The target is a DUF1798 family protein.

Target sequence: MAGMTKELAQLTELLLSKVAEAEEIYRQAREEEKTFDFYQVIKPYADEVKELADRWEDLAKEWQKAAKPKHISPLQIQNTHNNLLQVSVHCHIPQSSKSRFIKHCNASAYVLEQVKQLLS

Starting minibinder: NPREKFPGLSPKPILAIAEYLGANAVEDFLGDIEKSVPPEKMDLFREYVESVIKLTKKNGYESFFKFQ

Backbone model:
Amino acid sequence: MAGMTKELAQLTELLLSKVAEAEEIYRQAREEEKTFDFYQVIKPYADEVKELADRWEDLAKEWQKAAKPKHISPLQIQNTHNNLLQVSVHCHIPQSSKSRFIKHCNASAYVLEQVKQLLS
Amino acid sequence: NPREKFPGLSPKPILAIAEYLGANAVEDFLGDIEKSVPPEKMDLFREYVESVIKLTKKNGYESFFKFQ
Repeated sequence: MAGMTKELAQLTELLLSKVAEAEEIYRQAREEEKTFDFYQVIKPYADEVKELADRWEDLAKEWQKAAKPKHISPLQIQNTHNNLLQVSVHCHIPQSSKSRFIKHCNASAYVLEQVKQLLS
Repeated sequence: NPREKFPGLSPKPILAIAEYLGANAVEDFLGDIEKSVPPEKMDLFREYVESVIKLTKKNGYESFFKFQ
């Protein structure tokens, strides 16, 4: 229990930092018209986020079942996992919809911040 | 080179969308881009879409795409 919630808190902080990092990547890509190599940059980044998000989702779902936290549902956890994957890929593609990208960032950060507060 | 002039977007980022997000996300992405394509660049966009189809077929993702 304590080790699982400690790991969940650490992953939550890491994923919050990944969302902030992705927002900066997207901002720079749009402003500077950057392109990114798929194999050297996009794929390794997306793989890293996916590994963190997969583990986070597993732990968050188990925590949700055990603790029944206020206002955190299994659907929100699943949607956050999906939104993190969206963010990890689309941040490298300045032609991606800005409104859709920001929506995914905000939705992910909202749930991650709620989990962070509940574990603090 | 048409792909380089069409907002600097190569077809390789589509592999990331296909791999991590699936076919609906590719269709959404191409649909979003199409909305911003000026008429004089529509032929370039079509060439980009053809390159996407060729690349995804080469990488085994053809079952994810319902283009043409």

All structures and binding changes described here were computed, not measured.

## Trial 1: Lys12Ile+Ile17Ser

In the binder's first helix, Lys12 grazed target Phe38, and Ile17 rested against target His90 and Ile93. Modelling suggested that Lys12Ile+Ile17Ser loosened binding relative to the starting design. No reliable pose emerged. Losing the hydrophobic isoleucine was a plausible cause, though neither mutation was tested alone.

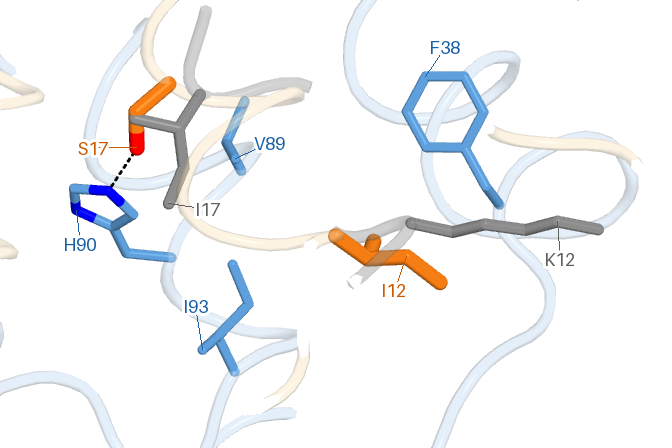
Lys12Ile+Ile17Ser near target Phe38, His90 and Ile93, with old side chains gray, new ones orange and target residues blue. These views use one predicted model apiece and draw its polar contacts as dashes; the description keeps to bonds found in a majority of the models.

## Trial 2: Leu21Tyr

Binder Leu21, also in the first helix, nestled against target Leu85, Gln86 and Val89. Modelled with the target, Leu21Tyr seemed a far weaker binder. It could not be placed confidently, perhaps because the larger, polar-tipped ring did not fit.

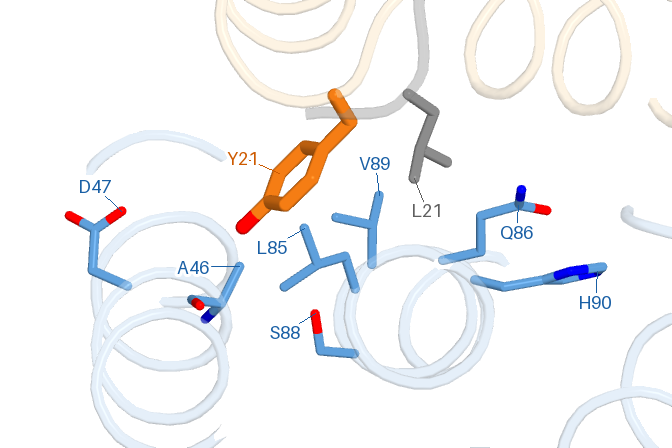
Leu21Tyr beside target Leu85, Gln86 and Val89.

## Trial 3: Tyr20Trp

Binder Tyr20 lay across target Ala46, Lys50 and Val89 and hydrogen-bonded to Asp47. The prediction for Tyr20Trp: far worse. No convincing complex formed, suggesting that the indole was too bulky for this helical surface.

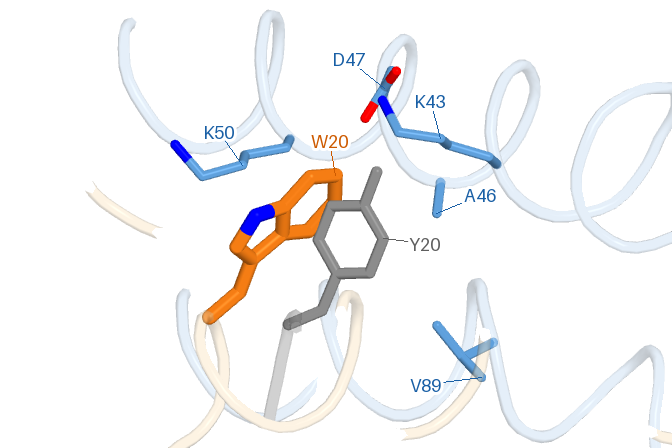
Tyr20Trp among target Ala46, Asp47, Lys50 and Val89.

## Trial 4: Pro7Lys+Phe29Tyr

The binder's loop residue Pro7 had no steady partner, while Phe29, in its second helix, touched target Ile93 and Ser96. In predicted binding, Pro7Lys+Phe29Tyr fell far below the running best. The pose was uncertain; burying a hydroxyl may have been costly, but the lysine could also have contributed.

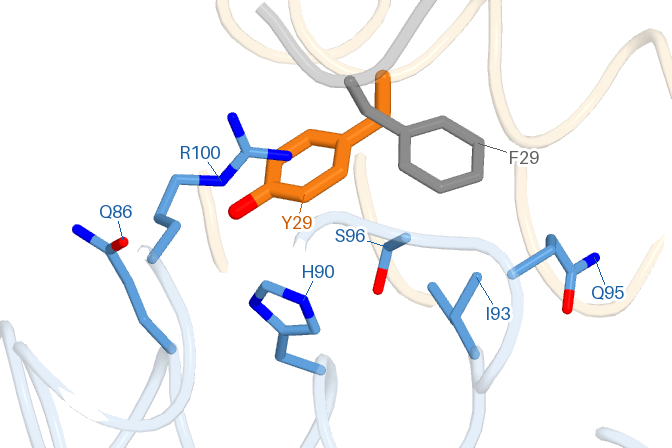
Phe29Tyr near target Ile93 and Ser96.

## Trial 5: Ala16Glu+Tyr20Phe

Binder Ala16 touched target Phe38 and Val89, one helical turn from binder Tyr20 and its hydrogen bond to target Asp47. The modelled complex suggested that Ala16Glu+Tyr20Phe tightened binding, and it became the running best.

Glu16 contacted target Phe38 and hydrogen-bonded to Tyr39, while Phe20 gave up the Asp47 bond, kept its packing and added target Leu85. The binder shifted, moving its Ile17 from target His90 and Ile93 to Phe38 and Val89. Either the new polar anchor or the more hydrophobic ring could have helped.

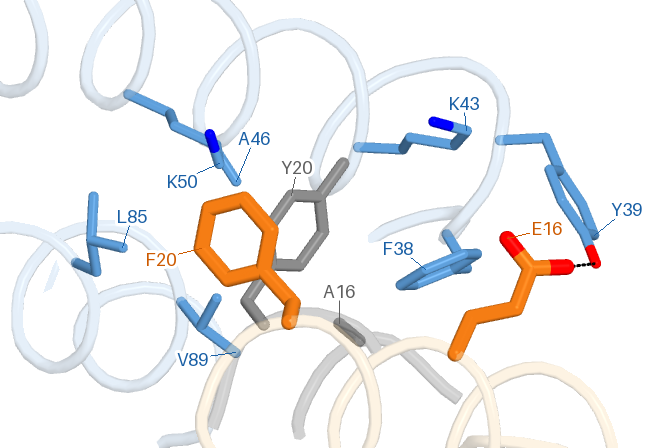
Ala16Glu+Tyr20Phe with target Phe38, Tyr39, Leu85 and Val89.

## Trial 6: Phe29Leu

Binder Phe29 still leaned on target Ile93 and Ser96. In the modelled complex, Phe29Leu appeared a far stronger binder, and it was carried forward. Leucine kept both partners, and binder Asp32 reached target Ser96, although contacts elsewhere with target His90 and Gln95 lapsed. The smaller hydrophobe probably let the second helix sit better against this target loop.

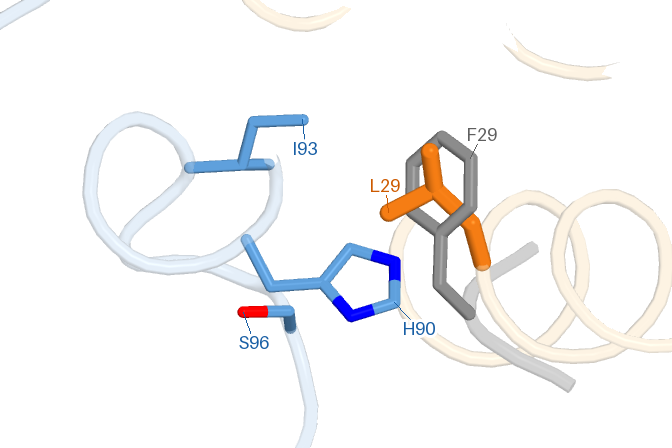
Phe29Leu beside target His90, Ile93 and Ser96.

## Trial 7: Phe20Leu+Leu29Met

Binder Phe20 spanned target Ala46, Lys50, Leu85 and Val89, while binder Leu29 met target Ile93 and Ser96. The computed verdict on Phe20Leu+Leu29Met: far worse. Leu20 retained only Lys50, and Met29 only Ile93, so thinner packing at either site could explain the loss.

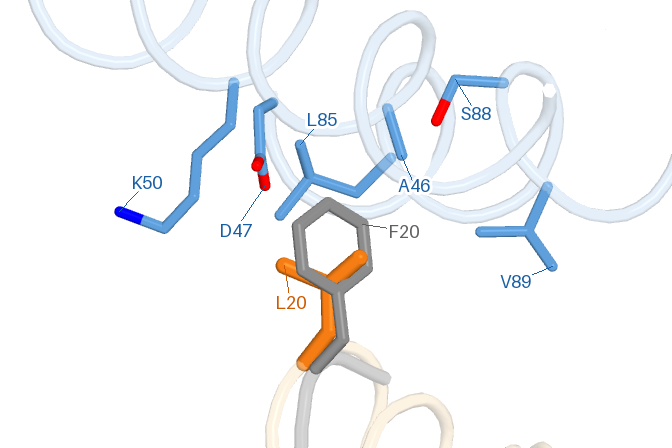
Phe20Leu among target Ala46, Lys50, Leu85 and Val89.

## Trial 8: Pro13Tyr

Pro13, early in the binder's first helix, sat against target Phe38 and Tyr39. Predicted binding of Pro13Tyr trailed the running best. Tyrosine touched both rings, but binder Leu9 lost target Phe38, perhaps crowded away by the larger side chain.

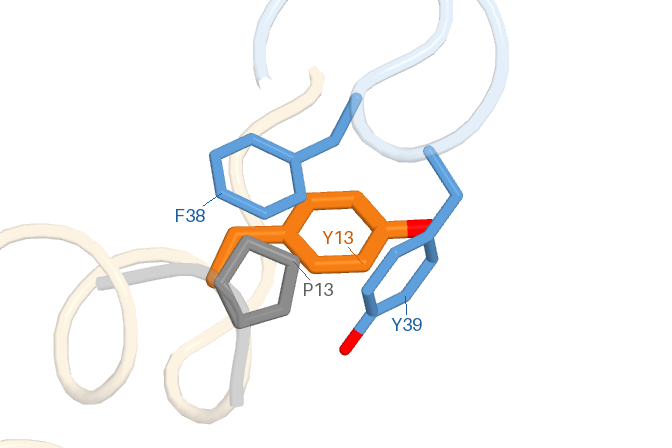
Pro13Tyr against target Phe38 and Tyr39.

## Trial 9: Gly8Leu+Ile17Phe

Binder Gly8 brushed target Thr35, and binder Ile17 contacted target Phe38 and Val89. The model indicated that Gly8Leu+Ile17Phe greatly loosened binding. Leu8 reached target Phe38 and Ile93, but binder Phe17 and Leu9 both lost Phe38. Despite new contacts elsewhere, the added bulk seemingly disrupted better packing.

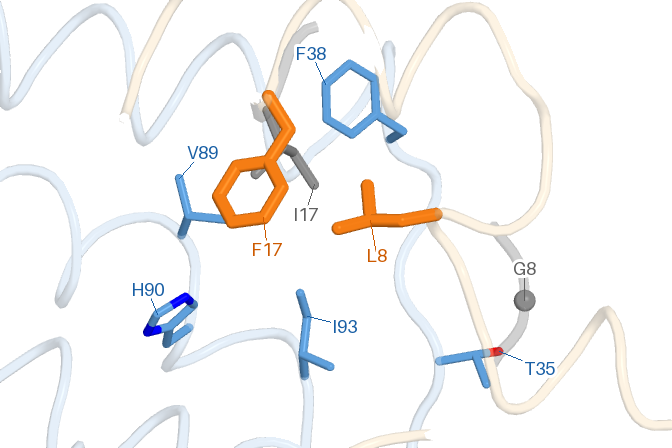
Gly8Leu+Ile17Phe near target Thr35, Phe38, Val89 and Ile93.

## Trial 10: Pro7Ala

Binder Pro7 now rested on target Gln95. Modelled in complex, Pro7Ala looked a stronger binder and became the running best. Alanine kept the same partner, so the contacts did not explain the gain; releasing proline's backbone constraint may have relaxed the loop.

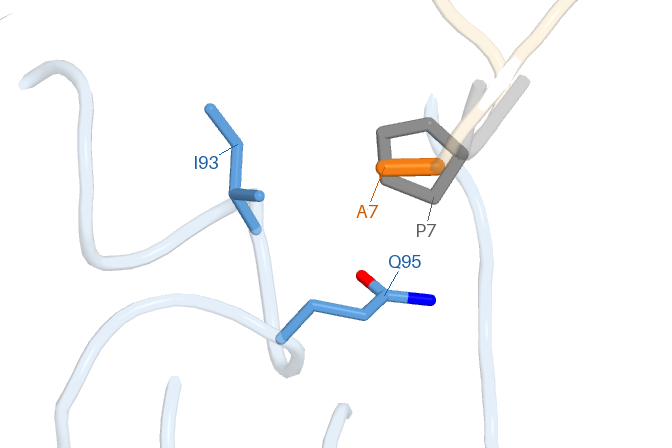
Pro7Ala beside target Ile93 and Gln95.

## Trial 11: Ala7Leu+Leu29Ala

Binder Ala7 touched target Gln95, and binder Leu29 lay against target Ile93 and Ser96. The prediction for Ala7Leu+Leu29Ala: far worse. Leu7 moved to Ile93, Ala29 made no lasting contact, and binder Asp32 lost target Ser96 and its hydrogen bond to the Ser97 backbone. Truncating Leu29 probably unseated the second helix, though Leu7 may have shared the blame.

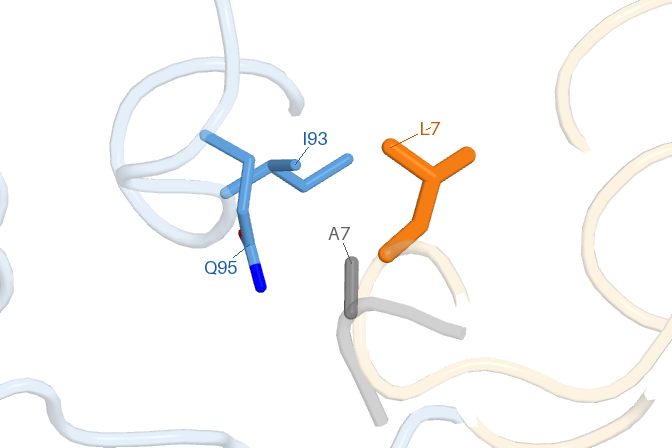
Ala7Leu near target Ile93 and Gln95.

## Trial 12: Arg3His

Arg3, in the binder's opening loop, had no persistent target contact. In predicted binding, Arg3His roughly matched the running best, and it was not kept. Histidine likewise found no partner, consistent with a position outside the interface.

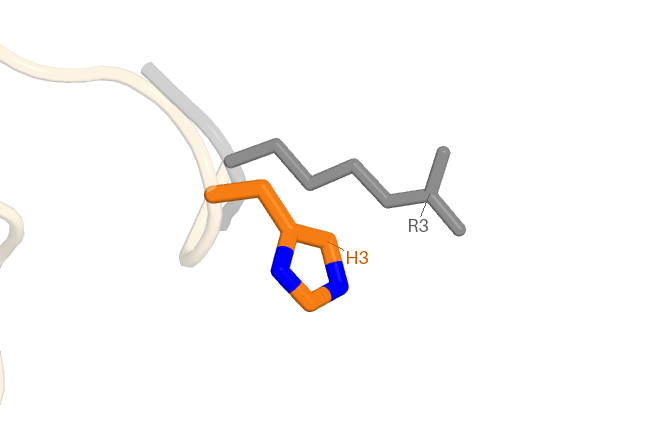
Arg3His, with no target residue close enough to draw.

## Trial 13: Leu29Lys

Binder Leu29 covered target Ile93 and Ser96. Modelling suggested that Leu29Lys weakened binding sharply. No dependable pose remained, probably because a charged amine was poorly tolerated against the hydrophobic Ile93.

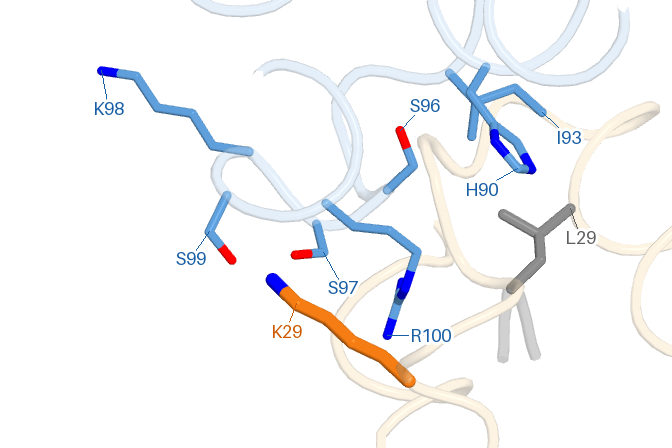
Leu29Lys laid onto the earlier design's pose, near target His90, Ile93 and Ser96.

## Trial 14: Phe20Ile+Ile33Thr

Binder Phe20 bridged target Ala46, Lys50, Leu85 and Val89, whereas binder Ile33 only skimmed target Gln95. Phe20Ile+Ile33Thr, as modelled, seemed a weaker binder. Thr33 still skimmed Gln95, but Ile20 scarcely reached even Leu85, making the missing ring the likelier cause.

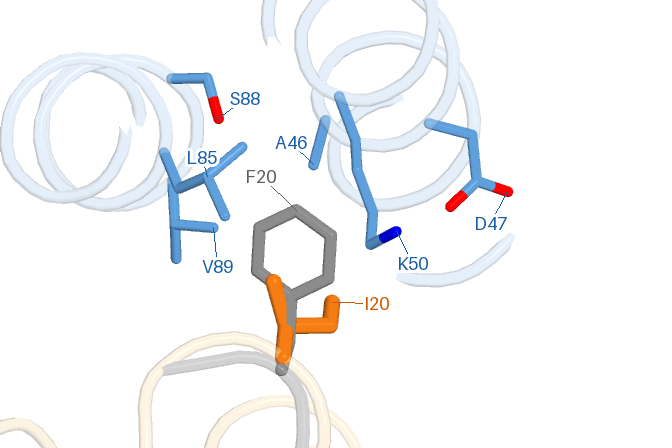
Phe20Ile among target Ala46, Lys50, Leu85 and Val89.

## Trial 15: Ala7Leu

Binder Ala7 sat against target Gln95. The computed call for Ala7Leu alone: worse. Leucine kept that contact, leaving no obvious explanation, though a larger hydrophobe may have gained little beside a polar glutamine.

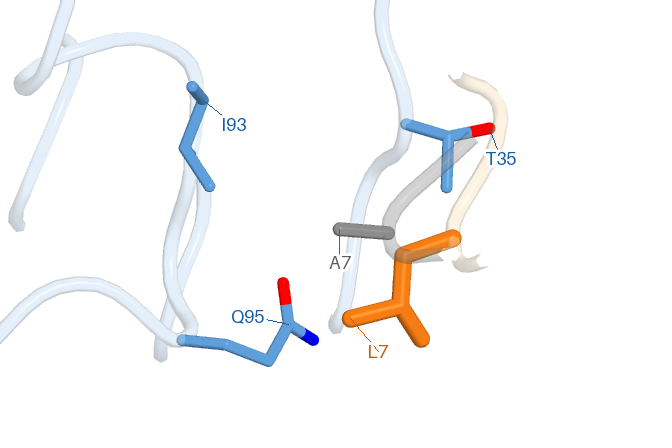
Ala7Leu with target Thr35, Ile93 and Gln95.

## Trial 16: Asp28Leu+Gly31Glu

In the binder's second helix, Asp28 formed a salt bridge with target Arg100, and Gly31 had no regular partner. Predicted binding of Asp28Leu+Gly31Glu paralleled the running best, which stayed unchanged. Leu28 still lay against Arg100, and Glu31 engaged nothing, suggesting that this salt bridge was dispensable or its loss was offset.

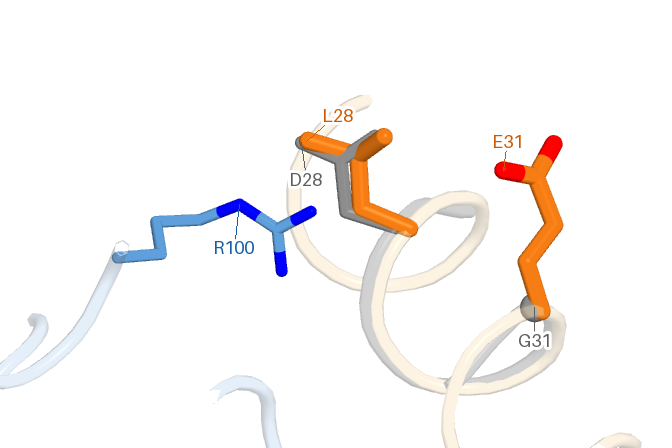
Asp28Leu+Gly31Glu near target Arg100.

## Trial 17: Glu4Ile+Phe64Lys

The binder's loop residues Glu4 and Phe64 both lacked stable target contacts. The modelled complex pointed to tighter binding for Glu4Ile+Phe64Lys, and both mutations were kept. Neither new residue engaged the target, but binder Glu16 gained a salt bridge to target Lys43. The benefit was presumably indirect and could not be assigned to either mutation.

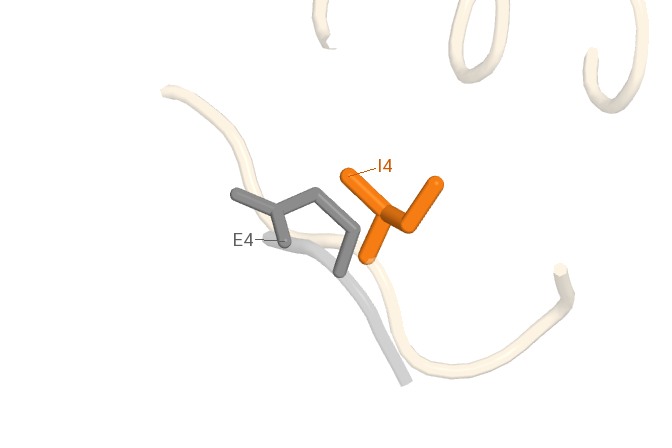
Glu4Ile, with no target residue near enough to show.

## Trial 18: Pro13Val+Ile17Trp

Binder Pro13 touched target Phe38 and Tyr39, and binder Ile17 met target Phe38 and Val89. Once modelled, Pro13Val+Ile17Trp appeared a far weaker binder. Trp17 added target Ile42 and Ile93, but Val13 lost Tyr39, binder Leu9 left Phe38, and the salt bridge to target Lys43 broke. The indole may have made its extra contacts at its neighbours' expense.

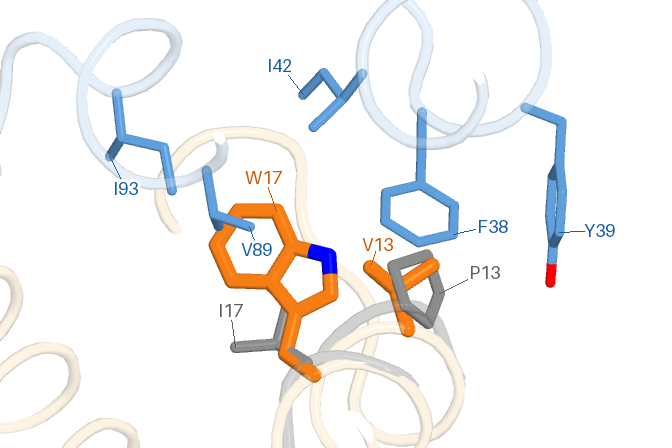
Pro13Val+Ile17Trp among target Phe38, Tyr39, Ile42, Val89 and Ile93.

## The final design

The overall best carried Glu4Ile+Pro7Ala+Ala16Glu+Tyr20Phe+Phe29Leu+Phe64Lys. It had a confidently modelled interface and was predicted to bind far better than the start.

Final sequence: NPRIKFAGLSPKPILEIAEFLGANAVEDLLGDIEKSVPPEKMDLFREYVESVIKLTKKNGYESKFKFQ

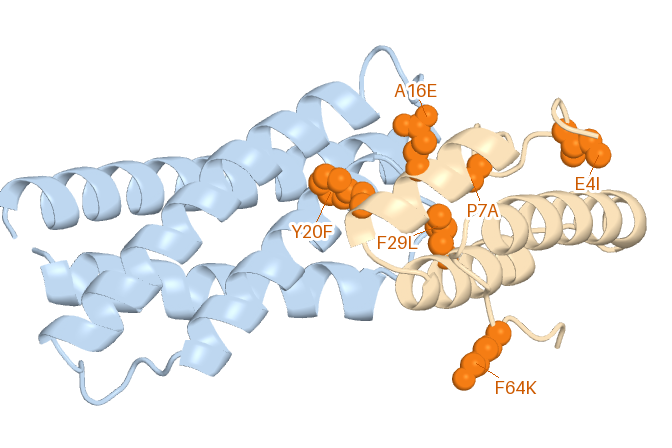
The final complex, with the target pale blue, the binder pale orange and side chains that differ from the start as orange spheres.

## What this target wants

The predictions favored closely fitted hydrophobic residues at the centre of the binder's interface: Ile17 against target Phe38 and Val89, Phe20 across target Ala46, Lys50, Leu85 and Val89, and Leu21 alongside. Leucine at binder position 29, finally against target His90 and Ile93, gave the clearest gain from a single mutation.

Around that centre, they favored compact binder residues, Ala7 and Pro13, with Leu9 reaching target Phe38. Acidic side chains held the edges in the model: binder Glu16 met target Tyr39 and Lys43, and binder Asp32 met target Ser97 and Arg100, although neither was tested alone.

The predictions disfavored extra bulk at binder positions 7, 13 and 21, tryptophan at 20 and lysine at 29. With less certainty, since the mutations came in pairs, they also disfavored aliphatic residues at 20, serine or aromatics at 17, and alanine, methionine or tyrosine at 29.